# Recognizing the loops of a pentapeptide repeat protein

Loops pose an awkward problem for a binder, because they mix exposed backbone groups with oily and charged side chains. Covering the oily groups can be favorable, but polar groups stripped of water need new partners. An antibody Fv faced this problem on a pentapeptide repeat-containing protein from Hyphomicrobiales.

Target sequence: MNHRIQSRTHPTVNLRGAFIRHTDLSNADLRQADLSRVDASGAAFRNSDFQDALLSGTILRGADLTGARNLTAAQLAAAIIDEHTRLPNYIDRQTLTGKTGDTVGAGA

Starting antibody: VH: QVQLVQSGAEVKKPGSSVKVSCKASGYTFGFFAINWVRQAPGQGLEWMGRIIPINGNTDYNGKFKGRVTITADKSTSTAYMELSSLRSEDTAVYYCARLEFKYGYLQYWGQGTLVTVSS VL: DIVMTQTPLSLPVTPGEPASISCRSSKSLLHPKGVNLLYWYLQKPGQSPQLLIYQASNRASGVPDRFSGSGSGTDFTLKISRVEAEDVGVYYCAQNLELPYTFGGGTKVEIK

Backbone model:
Amino acid sequence: MNHRIQSRTHPTVNLRGAFIRHTDLSNADLRQADLSRVDASGAAFRNSDFQDALLSGTILRGADLTGARNLTAAQLAAAIIDEHTRLPNYIDRQTLTGKTGDTVGAGA
Amino acid sequence: QVQLVQSGAEVKKPGSSVKVSCKASGYTFGFFAINWVRQAPGQGLEWMGRIIPINGNTDYNGKFKGRVTITADKSTSTAYMELSSLRSEDTAVYYCARLEFKYGYLQYWGQGTLVTVSS
Amino acid sequence: DIVMTQTPLSLPVTPGEPASISCRSSKSLLHPKGVNLLYWYLQKPGQSPQLLIYQASNRASGVPDRFSGSGSGTDFTLKISRVEAEDVGVYYCAQNLELPYTFGGGTKVEIK
């Protein structure tokens, strides 16, 4: 229990279901954040840390994830992206099995 | 619990600037947006802009076009709004309010700061 | 910018009687996830605004159940089923769908 020092220096962010369209959250520590069902359309997350963040049902249409760190293809497969979503260079859009927009991402 | 406490009333001359402070307590300051809303005497509410203190990013109402600067100091949990090139029309009560992103509402408001611009 | 239009501008009421305030937006406030991003605030005399209703129909904590919000899209209503003396003040609708956030012009509720 005392070795859980990380929780004192990295408060977990809960934005579950939030409405953050066009909000600039670049350079943010989003490790373990709950971003599920968030509308982040057009939001910026440039260089933000997504380690273990929850993206189930997160709307990322037109969002800027350039330079996002510790973001995985599995996390993005659970989210809703479109052709305008900017991805970090280590994620190949083709590996996301062609998912774009709401109707394509509904199974994720 | 959550409190937003603003600086005191100010009397200003046209053409000068005013800087209003908003000290936050009772929550983790860095992540919630601090919004600024003003109210001219006998008038309604007008959104001026907001800041997200964790990264300092701002959004402004274009109506104020470069006259408003919003800043934050995380070490003191304080947001600031500076309005420059003051006109008599800028006489108003200025509020800070915390945006709750999860539900989209302004639940916590400061007490307001009257700024009077005498022509 | 989304224009918010409230009617009436002034609403004198008799205590114990109902009151109704209309708010219309120039653009639908219905978010794709099925939530209307429409909010009601009350500013009592000499006070800061306080939240009454969020997302069109949900009462904020501590708000009496005589207050109710309804509507969807572009047309919204705040109702007070039985007005009390403490309900006097200016009521504002507001939208949080897109920036800039905008408010209605306000409805002043007074005891006549």

Every structure and binding outcome described here came from computation, not measurement. The prefixes H: and L: mark the antibody's heavy and light chains, each numbered sequentially, and unprefixed residues belong to the target.

In the starting model, CDR-H2 hydrogen-bonded to Thr23, Asp24 and Ser26, H:Phe101 paired its backbone with that of Phe19, and CDR-L1 packed around the Phe19 ring. Each mutant was made from, and compared with, the best design so far, called the reference.

## CDR-H3 and the light chain near Arg21

H:E100D shortened a CDR-H3 glutamate that had no steady contact with the target. Set against the starting design, the mutant was predicted to be a stronger binder, and it became the reference. The aspartate made no steady contact either, so the contacts did not explain the gain.

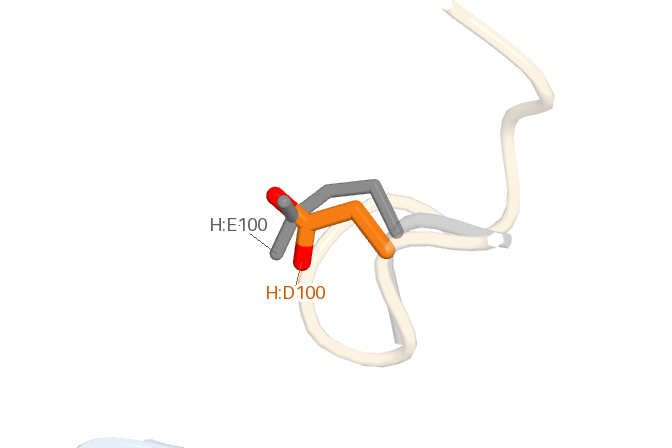
H:E100D, with no target residue close enough to draw; close-ups show the old side chain in gray, the new one in orange and target residues in blue. Only one of the repeated predictions is pictured each time, with dashes for its possible hydrogen bonds; only those that persist from model to model count as bonds in the text.

L:L97Y replaced a CDR-L3 leucine that also lacked a steady partner. The modelled complex held together about as tightly as the reference, which was retained. The tyrosine only grazed Arg21, probably too lightly to matter.

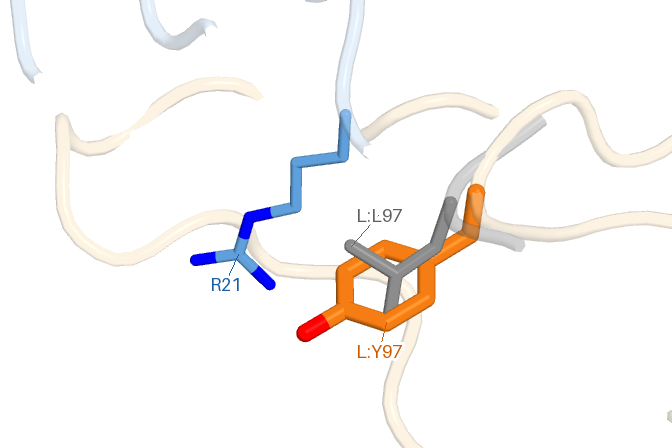
L:L97Y with Arg21.

L:P32D put an acid in place of a CDR-L1 proline that brushed Arg21. The predicted grip was no tighter or looser than before, and the proline stayed. The aspartate formed a salt bridge with Arg21, but an exposed ion pair may only repay the cost of displacing water from its charges.

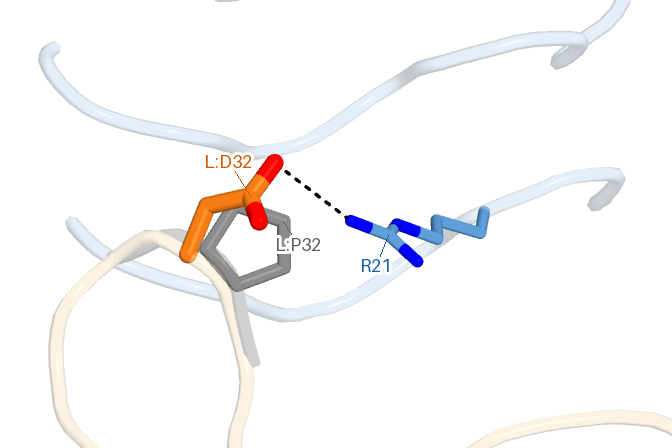
L:P32D with Arg21.

## CDR-H1 and CDR-L1

H:G30S added a small side chain at a CDR-H1 position with no steady target contact. This mutant was computed to be a weaker binder and was dropped. The serine found no partner, leaving the loss unexplained, although glycine may have allowed a backbone shape that serine disfavored.

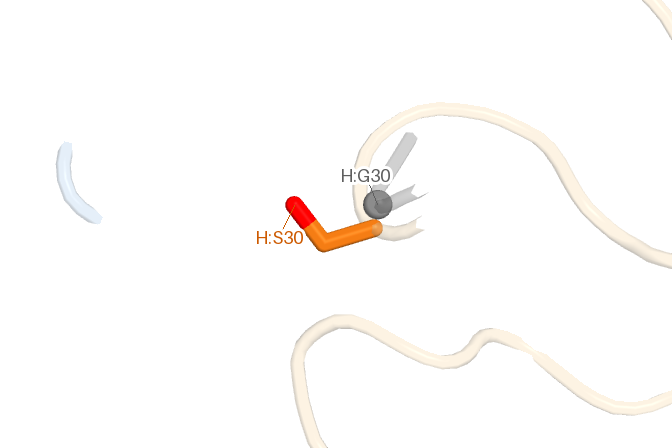
H:G30S, with no target residue within drawing range.

L:H31S removed a histidine that packed against Phe19 and Asp39 and hydrogen-bonded to the latter. The complex was predicted to bind more tightly, and the mutant became the reference. Serine barely reached either residue, but L:Pro32 now packed on Asp39, H:Ile52 packed on Thr23, and H:Lys102 hydrogen-bonded to the Arg16 backbone, while H:Phe31 left Leu30. The smaller side chain may have let the whole antibody settle more comfortably.

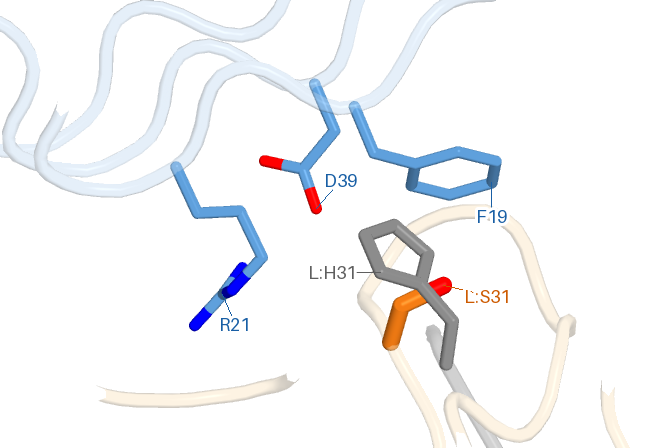
L:H31S with Phe19, Arg21 and Asp39.

H:F29L exchanged a ring lying against His10 and Pro11 for a leucine. The modelled grip was essentially unchanged, so the reference stood. Leucine made no steady contact, while H:Phe31 gained packing on Leu25. Either the original contact was worth little or the new one offset its loss.

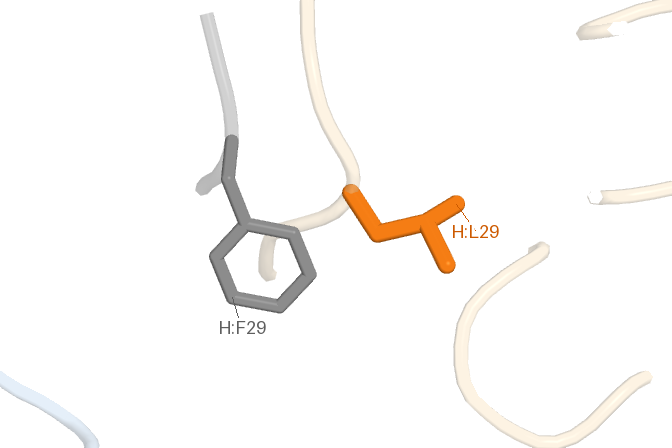
H:F29L, with the old binder overlaid on the new pose and no target residue near enough to draw.

H:F31E introduced a charge where phenylalanine had packed on Val13 and Leu15. The mutant was a stronger predicted binder and took over as the reference. Glutamate only skimmed Thr12, Val13 and Asn14, but H:Ile54 gained packing on Val13, and H:Asn55 on Leu25 and Ala28. H:Phe101 lost its contact with Thr23, and H:Lys102 its bond to Arg16. Removing the ring plausibly let CDR-H2 reach the nonpolar patch, with glutamate suiting the polar edge.

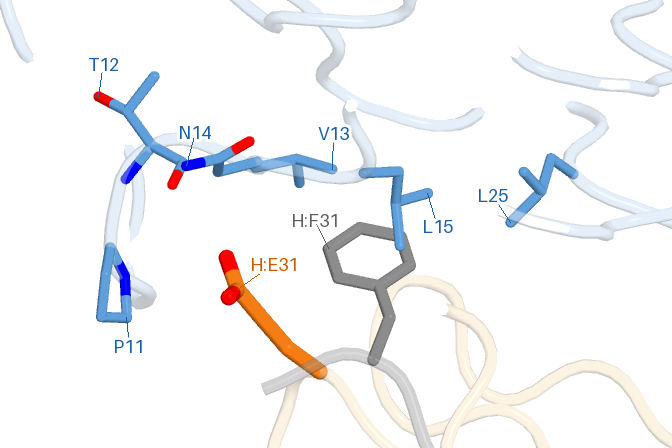
H:F31E with target residues Pro11 through Leu15 and Leu25.

## The light-chain face and the tip of CDR-H2

L:L37F and L:L99M together replaced one leucine that packed on Phe19 and another that grazed His22. The complex was predicted to bind far less tightly, and the pair was discarded. Both new residues kept those contacts, but H:Ile54 left Leu25, L:Pro32 left Asp39, and L:Leu97 lost a backbone hydrogen bond that it had by then formed to Arg21. Extra bulk beside Phe19 could have displaced the target, though neither substitution was tested alone.

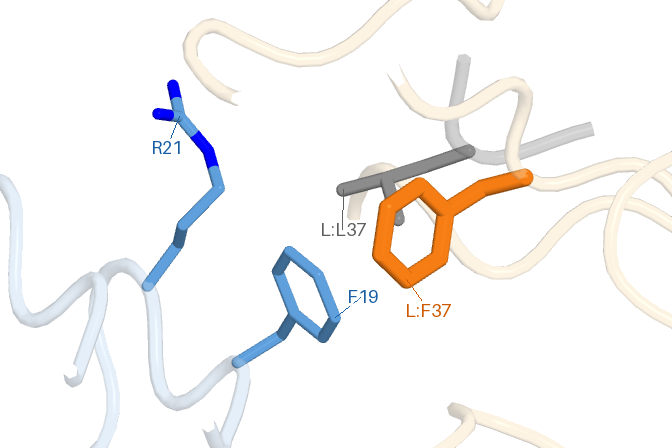
L:L37F with Phe19 and Arg21.

L:L97F and L:E98D altered the leucine that packed on and bonded to Arg21, along with a glutamate that lightly touched His22. The computed grip was about the same, and neither was kept. Phenylalanine preserved both interactions with Arg21, while aspartate added a salt bridge to Arg21 and a hydrogen bond to His22. Competition from water may again have limited the value of new polar contacts.

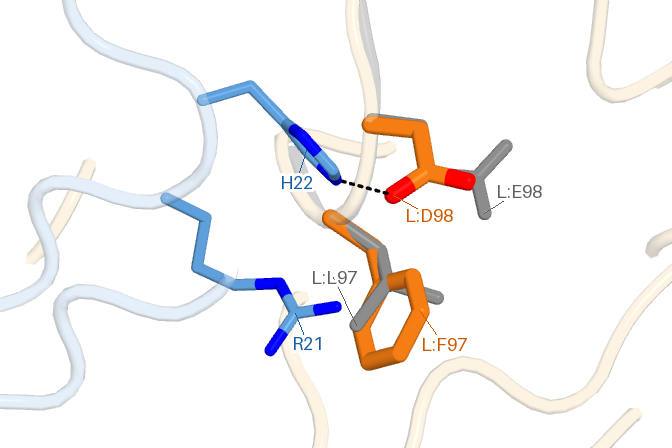
L:L97F and L:E98D with Arg21 and His22.

H:I54L was combined with L:P32D, changing an isoleucine on Val13 and Leu25 and the proline on Asp39. The mutant was predicted to be an equivalent binder, leaving the reference in place. Leucine packed on His10, Val13 and Ala28. Aspartate hydrogen-bonded to Ser41 and packed on Ile59, but lay close to the like charge of Asp39. Elsewhere, H:Phe29 gained His10, and H:Phe101 replaced H:Ile52 against Thr23. Gains and losses seemingly balanced.

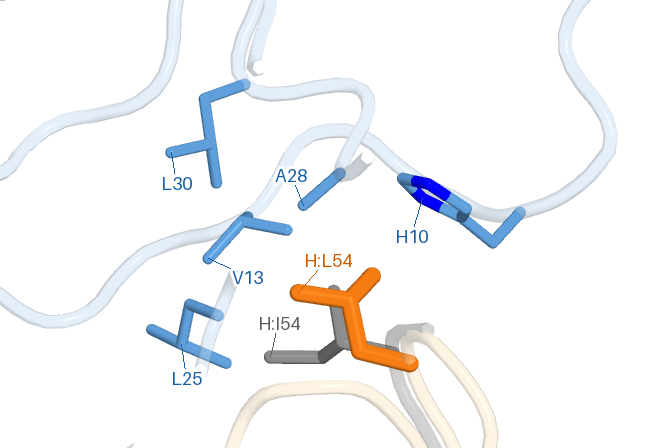
H:I54L with His10, Val13, Leu25, Ala28 and Leu30.

L:P32D was then made alone, again removing the proline from Asp39. The modelled complex bound about as tightly as the reference, and the substitution was set aside. This time aspartate packed on Ile59 and formed a salt bridge with Arg61. Its changing partners suggested an exposed position with no single valuable pairing.

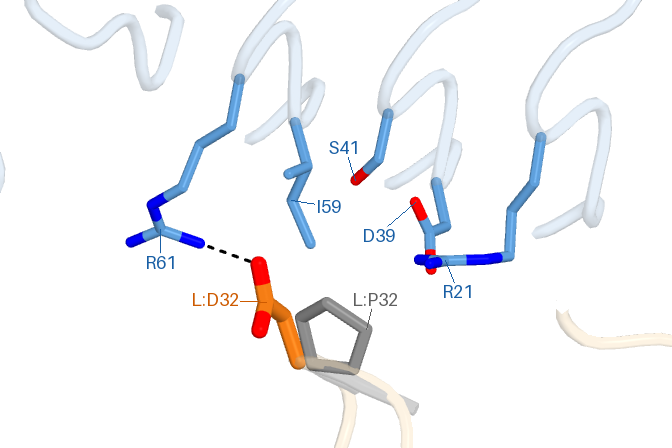
L:P32D with Arg21, Asp39, Ser41, Ile59 and Arg61.

L:E98D was also made alone, shortening the glutamate that grazed His22. The predicted grip was neither tighter nor looser, so the glutamate remained. Aspartate again bridged to Arg21, and it both hydrogen-bonded to and packed on His22. The return on these contacts probably just covered their cost in lost hydration.

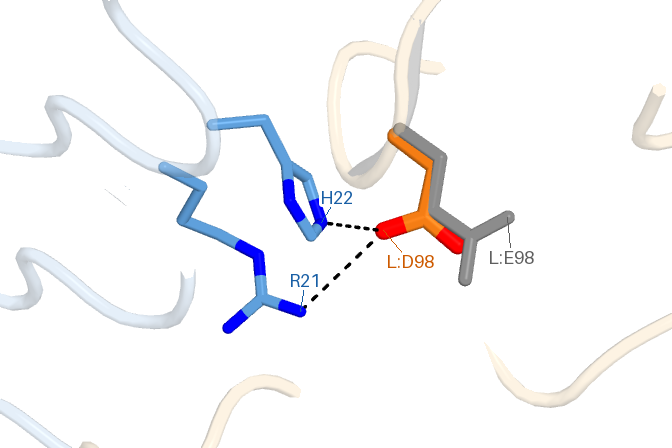
L:E98D with Arg21 and His22.

## The heavy-chain loops and position L:97

H:K102W placed a large ring where a CDR-H3 lysine had packed on Leu15. The mutant was predicted to be a much weaker binder and was rejected. The pose shifted, tryptophan found no steady contact, and neighboring H:Phe101 lost its packing on Leu15. A rigid indole apparently could not fit where the slender, flexible lysine had lain.

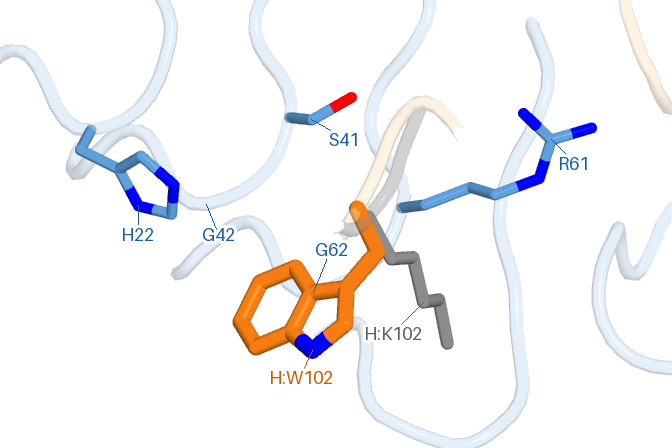
H:K102W with His22, Ser41, Gly42, Arg61 and Gly62, the old binder overlaid on the new pose.

H:N55E and L:L97P changed two hydrogen-bonding positions. The asparagine had bonded to the backbone of Asp24 and Ser26 and packed on Leu25 and Ala28, while the leucine had held Arg21. The complex was computed to bind far less tightly, and the reference stood. No reliable pose emerged. Glutamate lacks asparagine's donor group and would bring a like charge toward Asp24, while proline constrains the backbone, so either could have been responsible.

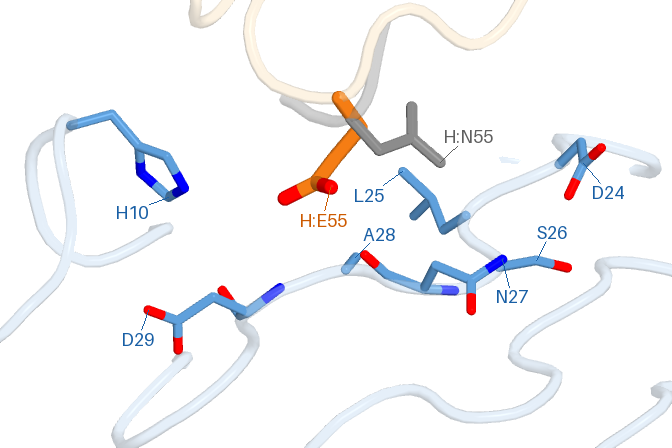
H:N55E overlaid on the earlier pose, with His10 and Asp24 through Asp29.

H:I52Y enlarged the CDR-H2 isoleucine that packed on Thr23. The predicted grip was much looser, and the mutant was dropped. It could not be placed on the target with confidence, perhaps because tyrosine crowded the nearby hydrogen bonds.

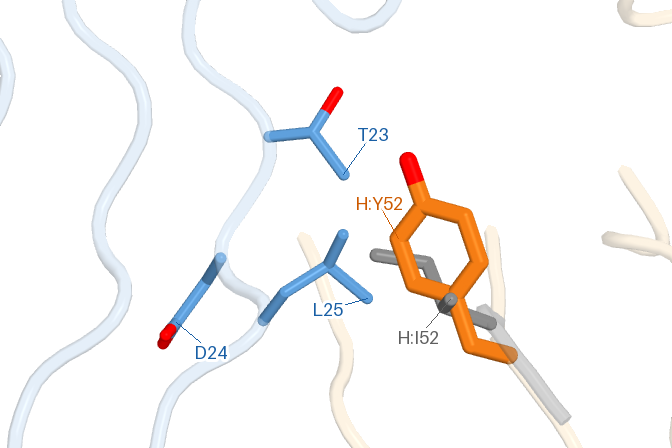
H:I52Y overlaid on the earlier pose, with Thr23, Asp24 and Leu25.

H:I52G instead removed that side chain from Thr23 altogether. This mutant was also a far weaker predicted binder and was not kept. Its pose was likewise uncertain. Glycine would leave a gap and loosen the loop, so the two results together suggested a need for intermediate size.

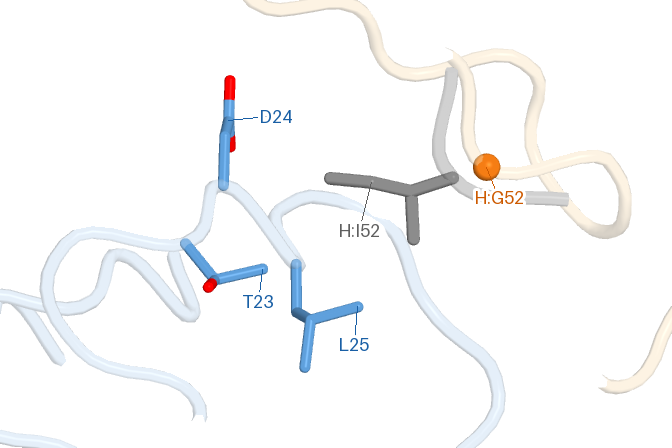
H:I52G overlaid on the earlier pose, with Thr23, Asp24 and Leu25.

H:N55Q and L:L97W lengthened the asparagine bonded to Asp24 and Ser26 and enlarged the leucine against Arg21. The modelled complex bound far less tightly, and the reference was retained. Again there was no dependable pose. Glutamine kept the amide, but its extra carbon may have put that group out of register with the target backbone. This pair alone could not separate the two effects.

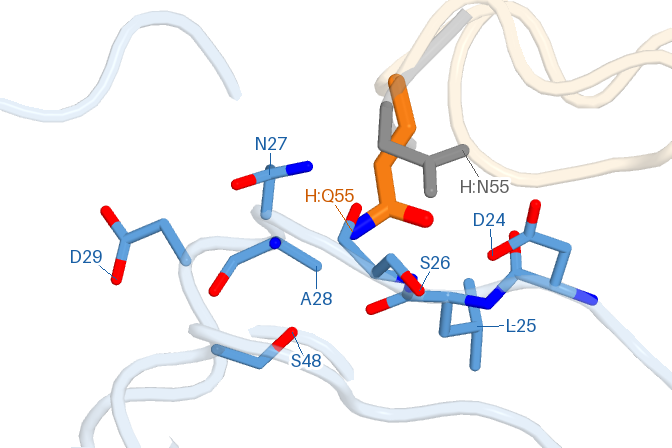
H:N55Q overlaid on the earlier pose, with Asp24 through Asp29 and Ser48.

H:P53G and L:L97W replaced a CDR-H2 proline with no steady target contact and, once more, the leucine against Arg21. The predicted grip was tighter than before, and the mutant became the reference. Glycine made no steady contact, while tryptophan kept the packing and backbone hydrogen bond to Arg21. H:Asn57 gained a bond to the Ser26 backbone, and H:Phe101 traded Leu15 for Thr23. A freer CDR-H2, a broader surface against arginine, or both may have helped. Since tryptophan was accommodated here, H:N55Q became the likelier cause of the preceding loss.

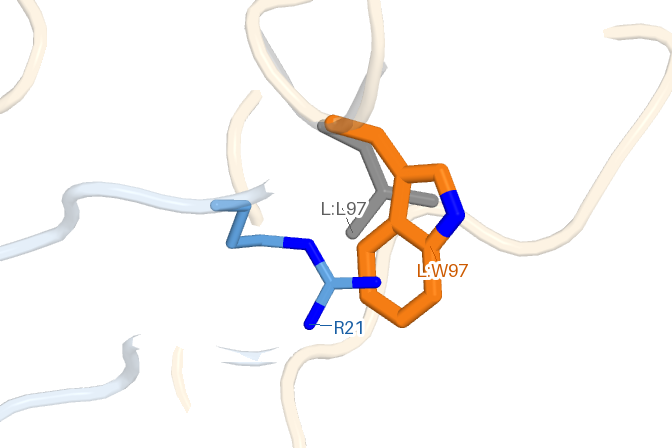
L:L97W with Arg21.

## The assembled interface

The best design carried H:F31E, H:P53G, H:E100D, L:H31S and L:L97W. It was predicted to bind far more strongly than the starting antibody, with a confidently modelled interface.

Final antibody: VH: QVQLVQSGAEVKKPGSSVKVSCKASGYTFGEFAINWVRQAPGQGLEWMGRIIGINGNTDYNGKFKGRVTITADKSTSTAYMELSSLRSEDTAVYYCARLDFKYGYLQYWGQGTLVTVSS VL: DIVMTQTPLSLPVTPGEPASISCRSSKSLLSPKGVNLLYWYLQKPGQSPQLLIYQASNRASGVPDRFSGSGSGTDFTLKISRVEAEDVGVYYCAQNWELPYTFGGGTKVEIK

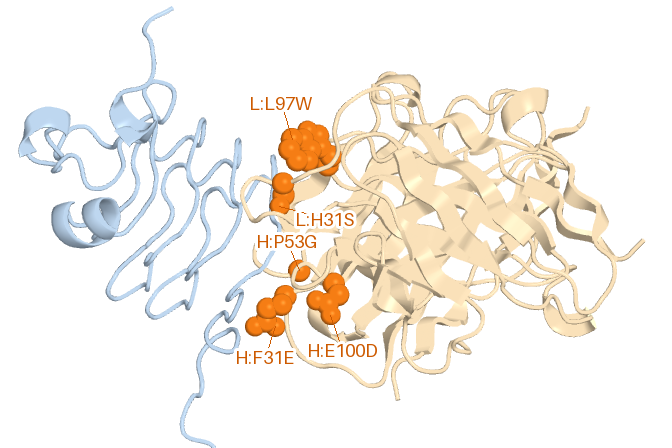
The final complex, with the target in pale blue, the binder in pale orange and side chains that differ from the start as orange spheres.

The predictions favored a close fit to the stretch from Thr23 to Ser26. Short amides at H:55 and H:57 bonded to its backbone, H:Arg50 bonded to Thr23, and medium-sized aliphatic residues at H:52 and H:54 supplied packing. Phe19 was held at its backbone by H:Phe101 and at its ring by L:Lys33, L:Val35 and L:Leu37. Arg21 accepted leucine or an aromatic ring at L:97, along with a backbone hydrogen bond.

Around these anchors, the models preferred serine at L:31, glutamate at H:31, where it finally bonded to the Asn14 backbone, aspartate at H:100 and glycine at H:30. They disfavored tyrosine or glycine at H:52 and tryptophan at H:102. Longer residues at H:55 and the L:L37F and L:L99M combination were also best avoided, though that evidence came only from paired substitutions. Added salt bridges to Arg21 or Arg61 brought no clear predicted benefit, whereas making room for neighboring loops appeared to do so.